The target is the urease accessory protein UreE from Cyanophyceae.

Target sequence: MTKLSVSAVTVTQRVSTGSSRSGRDQAIPIDGSPVIDLALTAEERVRSRHHFTTEAGQVIVLRLPRGMVLQDGDLLATESGETRVRIVAKPEPVLTITAAHPLELLRAAYHLGNRHVSVEVSPTHLRIAPDPVLRDMLSHRGLQLIEEICPFQPEGGAYGHTHA

Starting minibinder sequence: MTEKERQGFERMAFLRQAVGQYRERVAREEVEGQVLQLEVAVFFLRAFWKIARPYLSPAQKREVMRRYRRARRALAAARRELRALRRAAGQ

This is the structural model for those sequences.
């Protein structure tokens, strides 16, 4: 198949969110509309006015409303709606935090929140981006720490980046 | 007017402008601080709910949700105020 060029695809709108059934259910286009996957880390997903290159070499330009934070499974579209881009949470280095008791995990979340750290929260674990200072602080509290590579989805407001 | 009088007028005009800009910046920075603190509070209330919910009585669950809704409303109000202050500064 012949591609015309390496011209950028500019997306200007989010047409569905990753938590919705539409975004997840449209992994394979029903009507044959092209869908391009764009794998982004959590830090990259807060950049609503930026450009990225897919694994296949396609340049995607994000021209979304400032302050929009993208989530795994979000479906974006060009102004015409002809081309759709699906956001995929890219596996990345994280520090996974567990504790023997939920109260210890709550205390960790409290301290991380007060430091304005971006934190993924679940009933049984927390995740943050790797940070030696935070790792030391958390280990002194007797928490169990594991460095691993997985999708990172911090709580929504934690990435309210105002620089730009 | 004399040159000396003109220079005095120009310097006083600059002073008034500078003081006004400082006061506007201070007001915005205060509201920005409130937004940040409320974002932390909302974050913690969500984390608390996710982690502690299985251990809460019905009355405790209602209190957590009341605090969460109050914090969310306060955050929305602070964000509206900040947007208004930024529009006034940008116009």

Every structure and outcome here reflects a computer prediction of the interface, not a laboratory measurement.

Step 1. Against the starting design, our first parent, Phe43Met/Ala47Phe/Ile51Met/Tyr55His is predicted to give a much poorer binder. All four positions lie on the binder's second helix. In the parent, Phe43 rests against target Gly113, Val119, Val121 and Glu155, and Ala47 also meets Val121. Binder Ile51 sits among target Pro102, Leu105, Leu106 and Val121, while Tyr55 covers that same proline. The variant cannot be placed reliably on the target. Reshaping so much of a largely nonpolar contact probably spoils the fit, though no single change can be blamed.

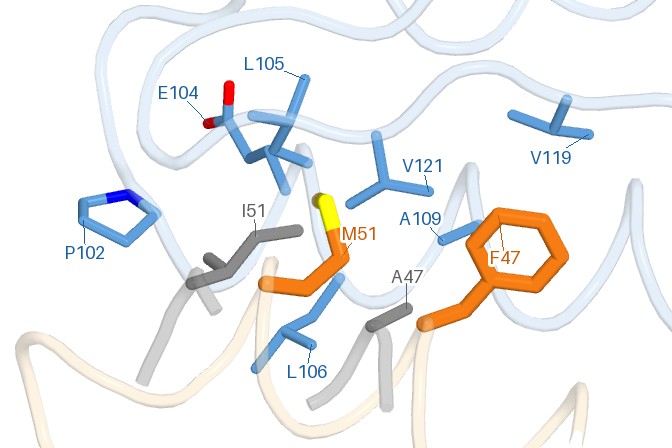
Ile51Met and Ala47Phe overlaid on the parent's pose, with old side chains gray, new ones orange, and target residues including Leu105, Leu106 and Val121 blue. The close-ups each come from a single predicted structure, whose polar contacts are dashed; some don't hold up in repeat predictions, and the text doesn't count them.

Step 2. Phe43Arg seems to hurt predicted binding badly. The aromatic ring that lay against target Gly113, Val119 and Val121 becomes a flexible, charged chain, and no dependable complex emerges. Arginine might in principle pair with target Glu155, but the result suggests that covering the nonpolar surface matters more.

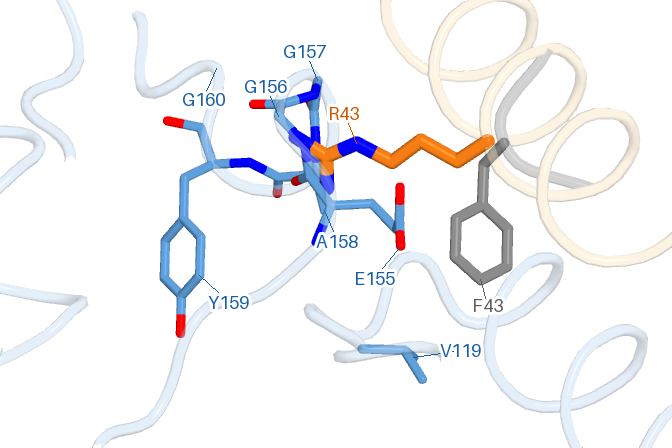
Phe43Arg overlaid on the parent's pose, near target Val119, Glu155 and Tyr159.

Step 3. The computed outcome of Lys50Ile is a large loss of binding. On the second helix, Lys50 lies against target Val121 and forms a salt bridge with target Glu155. Isoleucine offers hydrocarbon but no charge. The variant's position is uncertain, so the missing ion pair is a plausible cause rather than a demonstrated one.

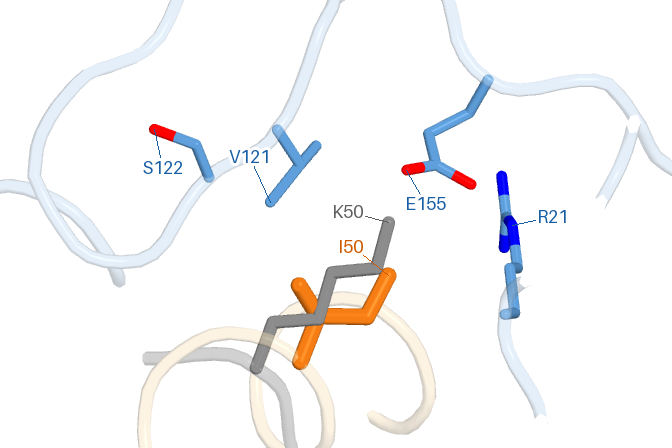
Lys50Ile with target Val121, Ser122 and Glu155.

Step 4. Where Leu36Asn/Gln37His/Ile51Lys/Tyr55Leu is made, modelled affinity falls sharply. Near the start of the second helix, Leu36 only grazes target His116 and Gln37 has no consistent partner. Binder Ile51 and Tyr55 engage the nonpolar patch around target Pro102. Burying a lysine there would be costly, which may be why the variant finds no settled position, although the other three changes could contribute.

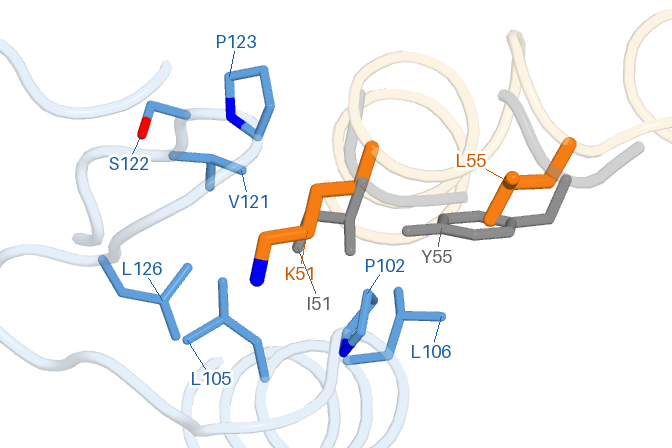
Ile51Lys and Tyr55Leu overlaid on the parent's pose, near target Pro102, Leu105, Leu106 and Val121.

Step 5. Compared with the parent, Ala18Val is predicted to bind far more poorly. Ala18, on the binder's first helix, makes no lasting contact with the target, yet the variant has no trustworthy bound arrangement. The contacts do not explain this. Valine is bulkier and less suited to helices than alanine, so an effect on the binder's own structure is possible.

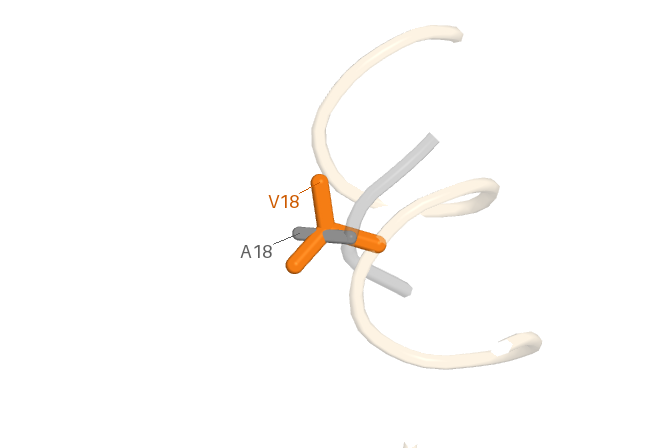
Ala18Val overlaid on the parent's pose, with no target residue close enough to draw.

Step 6. Gln37Glu appears to damage modelled binding severely. The change adds a negative charge to the second helix while nearly preserving shape. Gln37 has no regular target partner and the glutamate cannot be located with confidence, so again the contacts offer no explanation.

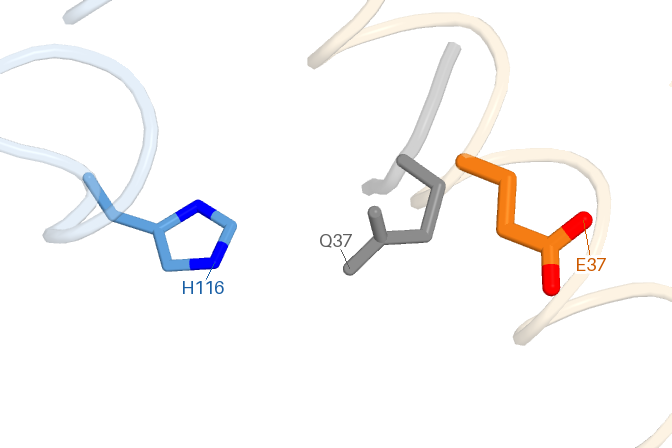
Gln37Glu overlaid on the parent's pose, near target His116.

Step 7. The predicted result of Leu36Ile/Phe44Tyr/Lys50Glu/Ile51Ser is a large loss of binding. In the parent, Phe44 lies against target Tyr110, Lys50 pairs with target Glu155, and Ile51 fills the nonpolar patch. Glutamate at 50 would bring like charges together, and serine at 51 would remove much of the hydrophobic contact. Either could matter, but the changes are not separated and their new contacts are unresolved.

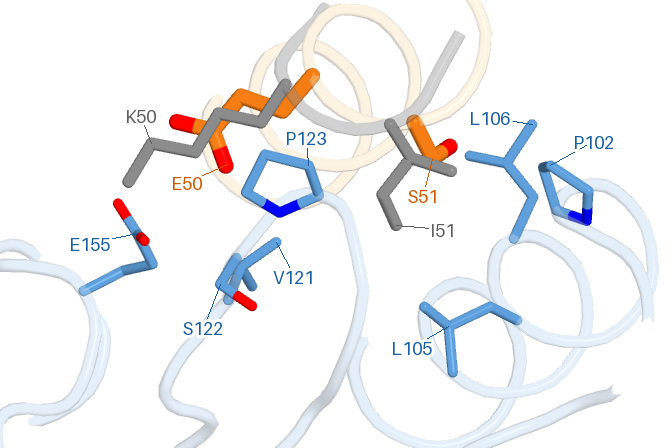
Ile51Ser and Lys50Glu overlaid on the parent's pose, near target Leu105, Leu106, Val121 and Glu155.

Step 8. With Leu36Asn/Phe43Tyr/Phe44Tyr/Phe48Tyr, expected affinity drops steeply. The binder's three phenylalanines meet the target around Val119, Tyr110 and Leu106, respectively. Each gains only a hydroxyl, yet the complex is no longer well defined. A buried hydroxyl needs a hydrogen-bond partner, and these sites may not supply one, though Leu36Asn could share the responsibility.

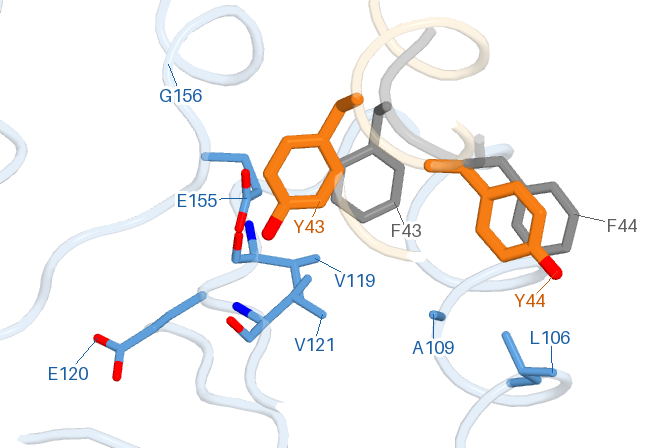
Phe43Tyr and Phe44Tyr overlaid on the parent's pose, near target Leu106, Ala109, Val119 and Val121.

Step 9. Against the parent, still the starting design, Leu36Tyr/Phe44Tyr/Phe48Glu/Ile51Val is predicted to leave a much weaker binder. Binder Phe48 and Ile51 both touch target Leu106 beforehand, and no reliable contacts can be assigned afterward. A carboxylate beside that leucine and a shorter side chain at 51 would plausibly erode the hydrophobic contact, but the two tyrosines cannot be ruled out.

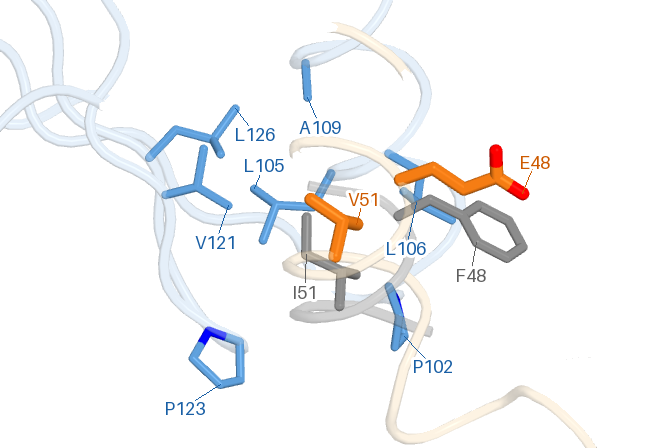
Ile51Val and Phe48Glu overlaid on the parent's pose, near target Pro102, Leu105, Leu106 and Val121.

Step 10. Gly20Arg/Glu39Asp/Val40Thr/Ala88Arg seems to help predicted binding, and the variant becomes the parent. On the second helix, Glu39 had no stable partner, whereas Asp39 meets target Ala158. Val40 sat against target Gly113, while the similarly shaped but polar Thr40 brushes Gly113, Asn114, His116 and Tyr159. Binder Ile51 also gains target Pro123. Positions 20 and 88, on the first and third helices, stay out of steady contact, although replacing glycine may stabilize a helix. The gain belongs to the four changes together.

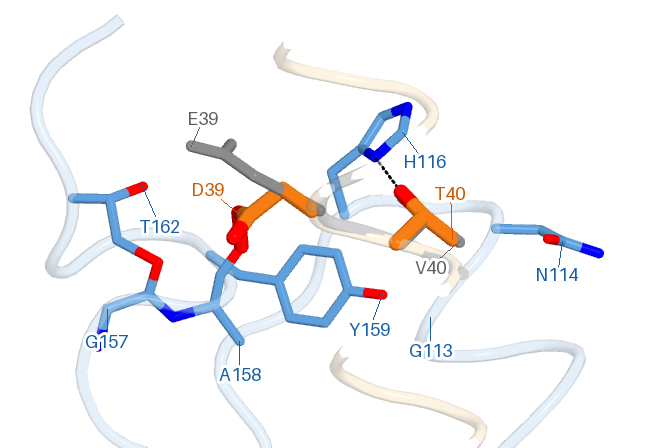
Glu39Asp and Val40Thr with target Gly113, Asn114, His116, Ala158 and Tyr159.

Step 11. The modelled outcome of Ala47Leu/Ala52Gly/Arg79Met/Arg86Leu is a large loss of binding. Binder Ala47 fits against target Val121, and Ala52 skims target Leu106. On the third helix, Arg79 lightly contacts target Gly157 and Thr162, and Arg86 hydrogen-bonds to the backbone of target Ala164. The variant has no convincing placement. Crowding at 47, a helix loosened by glycine and the loss of that hydrogen bond are all possible causes.

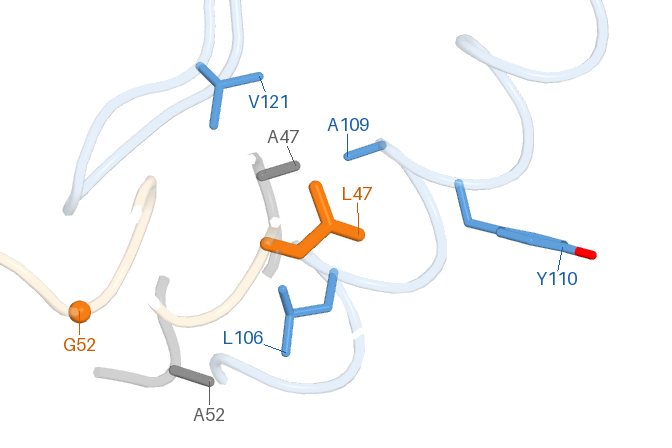
Ala47Leu and Ala52Gly with target Leu106, Ala109, Tyr110 and Val121.

Step 12. Where Arg20Ala/Ala27Met/Asp39Glu/Phe43Arg is made, computed affinity falls far below the parent's. Binder positions 20 and 27 have no regular target contact, and Asp39 meets target Ala158. Phe43 now reaches target Ala109 and Tyr159 as well as its earlier partners. The variant's binding geometry is unresolved. Phe43Arg is the leading suspect, since it was harmful alone in step 2.

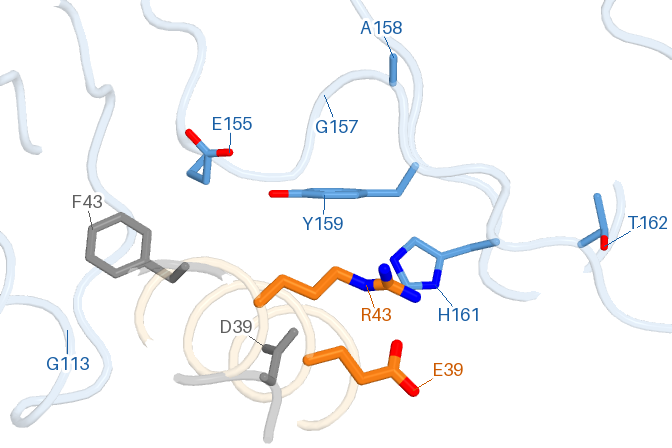
Phe43Arg and Asp39Glu with target Gly113, Glu155, Ala158 and Tyr159.

Step 13. Against the parent, Arg11Met is predicted to give a much better binder, and it is carried forward. Arg11, on the first helix, had no persistent contact, whereas Met11 settles against target Pro102, Leu103 and Leu106. Nearby, binder Phe14 gains target Leu103, Leu106 and Arg107, although binder Lys50 loses a hydrogen bond to the backbone of target Val121. Here a single change earns the credit. Removing a charge probably lets the first helix approach this mostly nonpolar surface.

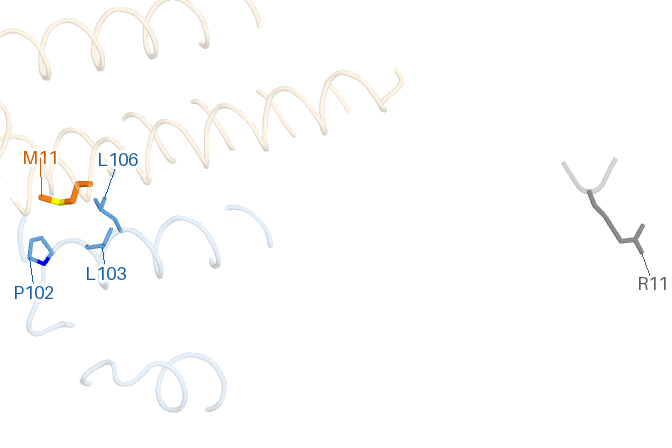
Arg11Met with target Pro102, Leu103 and Leu106, the earlier binder overlaid on the new pose.

Step 14. Met11Phe/Gln21Val/Asp39Asn/Phe48Thr seems to matter little for predicted binding, so the parent stays. Phe11 keeps methionine's partners, and Thr48 still meets target Leu106. On the first helix, Val21 only grazes target Tyr110, to which Gln21 was hydrogen-bonded, and on the second, Asn39 gives up a faint contact with target His161. Binder Arg25 loses its hydrogen bond to Tyr110, and Ile51 loses target Pro123. In return, binder Phe43 gains target Ala109, Phe44 gains target Leu106, and Lys50 regains its backbone hydrogen bond. These gains and losses may roughly cancel.

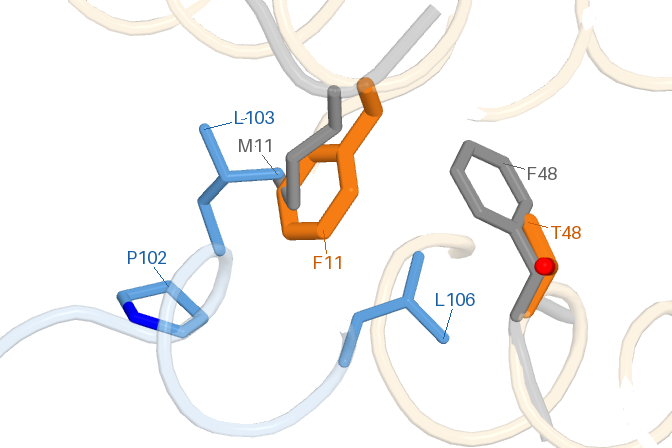
Met11Phe and Phe48Thr with target Pro102, Leu103 and Leu106.

Step 15. The predicted outcome of Met11Ala/Val26Ile/Asp39Glu/Glu81Ala is no real change in binding, and the parent is kept. Ala11 retains only a slight touch on target Leu106. Binder position 39 still brushes target His161, while 26 and 81 remain without steady partners. Binder Gln7 gains a hydrogen bond to target His101, and binder Tyr22 loses one to target Asn114. That alanine is tolerated suggests step 13 owed more to removing arginine than to adding methionine, though the accompanying changes could be compensating.

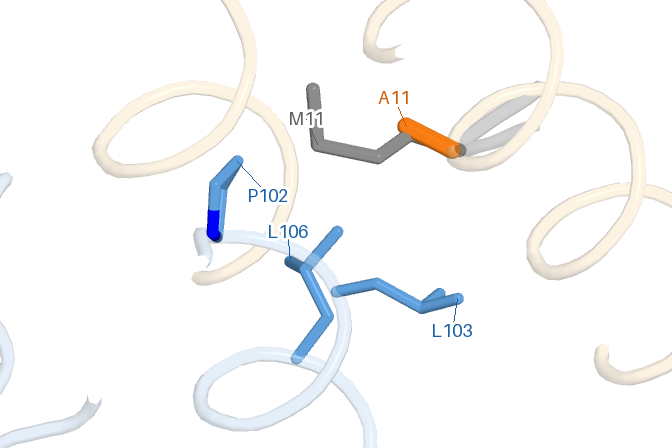
Met11Ala with target Pro102, Leu103 and Leu106.

The best design overall comes from step 13. It carries Arg11Met/Gly20Arg/Glu39Asp/Val40Thr/Ala88Arg, has a confidently modelled interface, and is predicted to bind far better than the start.

Final sequence: MTEKERQGFEMMAFLRQAVRQYRERVAREEVEGQVLQLDTAVFFLRAFWKIARPYLSPAQKREVMRRYRRARRALAAARRELRALRRRAGQ

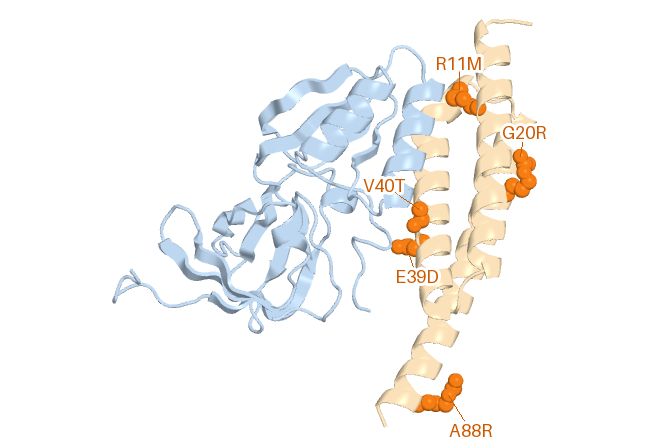
The whole final complex, with the target pale blue, the binder pale orange, and side chains that differ from the start as orange spheres.

For this target, the predictions favor a hydrophobic face built from two binder helices. On the second helix, they favor phenylalanine at 43 over target Val119 and Val121, and lysine at 50 beside target Glu155, both supported by single changes. Grouped changes more tentatively support a small Ala47, a nonpolar Ile51, Phe44 against target Tyr110, and Tyr55 against target Pro102. Position 48 covers target Leu106 and accepts threonine in at least one setting. Binder Asp39 and Thr40 belong to a favorable combination, though 39 tolerates alternatives.

On the first helix, the predictions favor an uncharged residue at 11, with Phe14 alongside it against target Leu103 and Leu106. Binder Ala18 lies against target Tyr110, while Gln21, Tyr22 and Arg25 supply hydrogen bonds to target Tyr110 or Asn114.

The predictions disfavor arginine at binder position 11 or 43 and loss of the positive charge at 50. With less certainty, they also disfavor bulk at 47, polar residues at 51, and replacing the central phenylalanines together with tyrosine. Ala18Val and Gln37Glu are best avoided too, since each sharply lowers predicted binding in the starting design despite having no steady target contact to lose.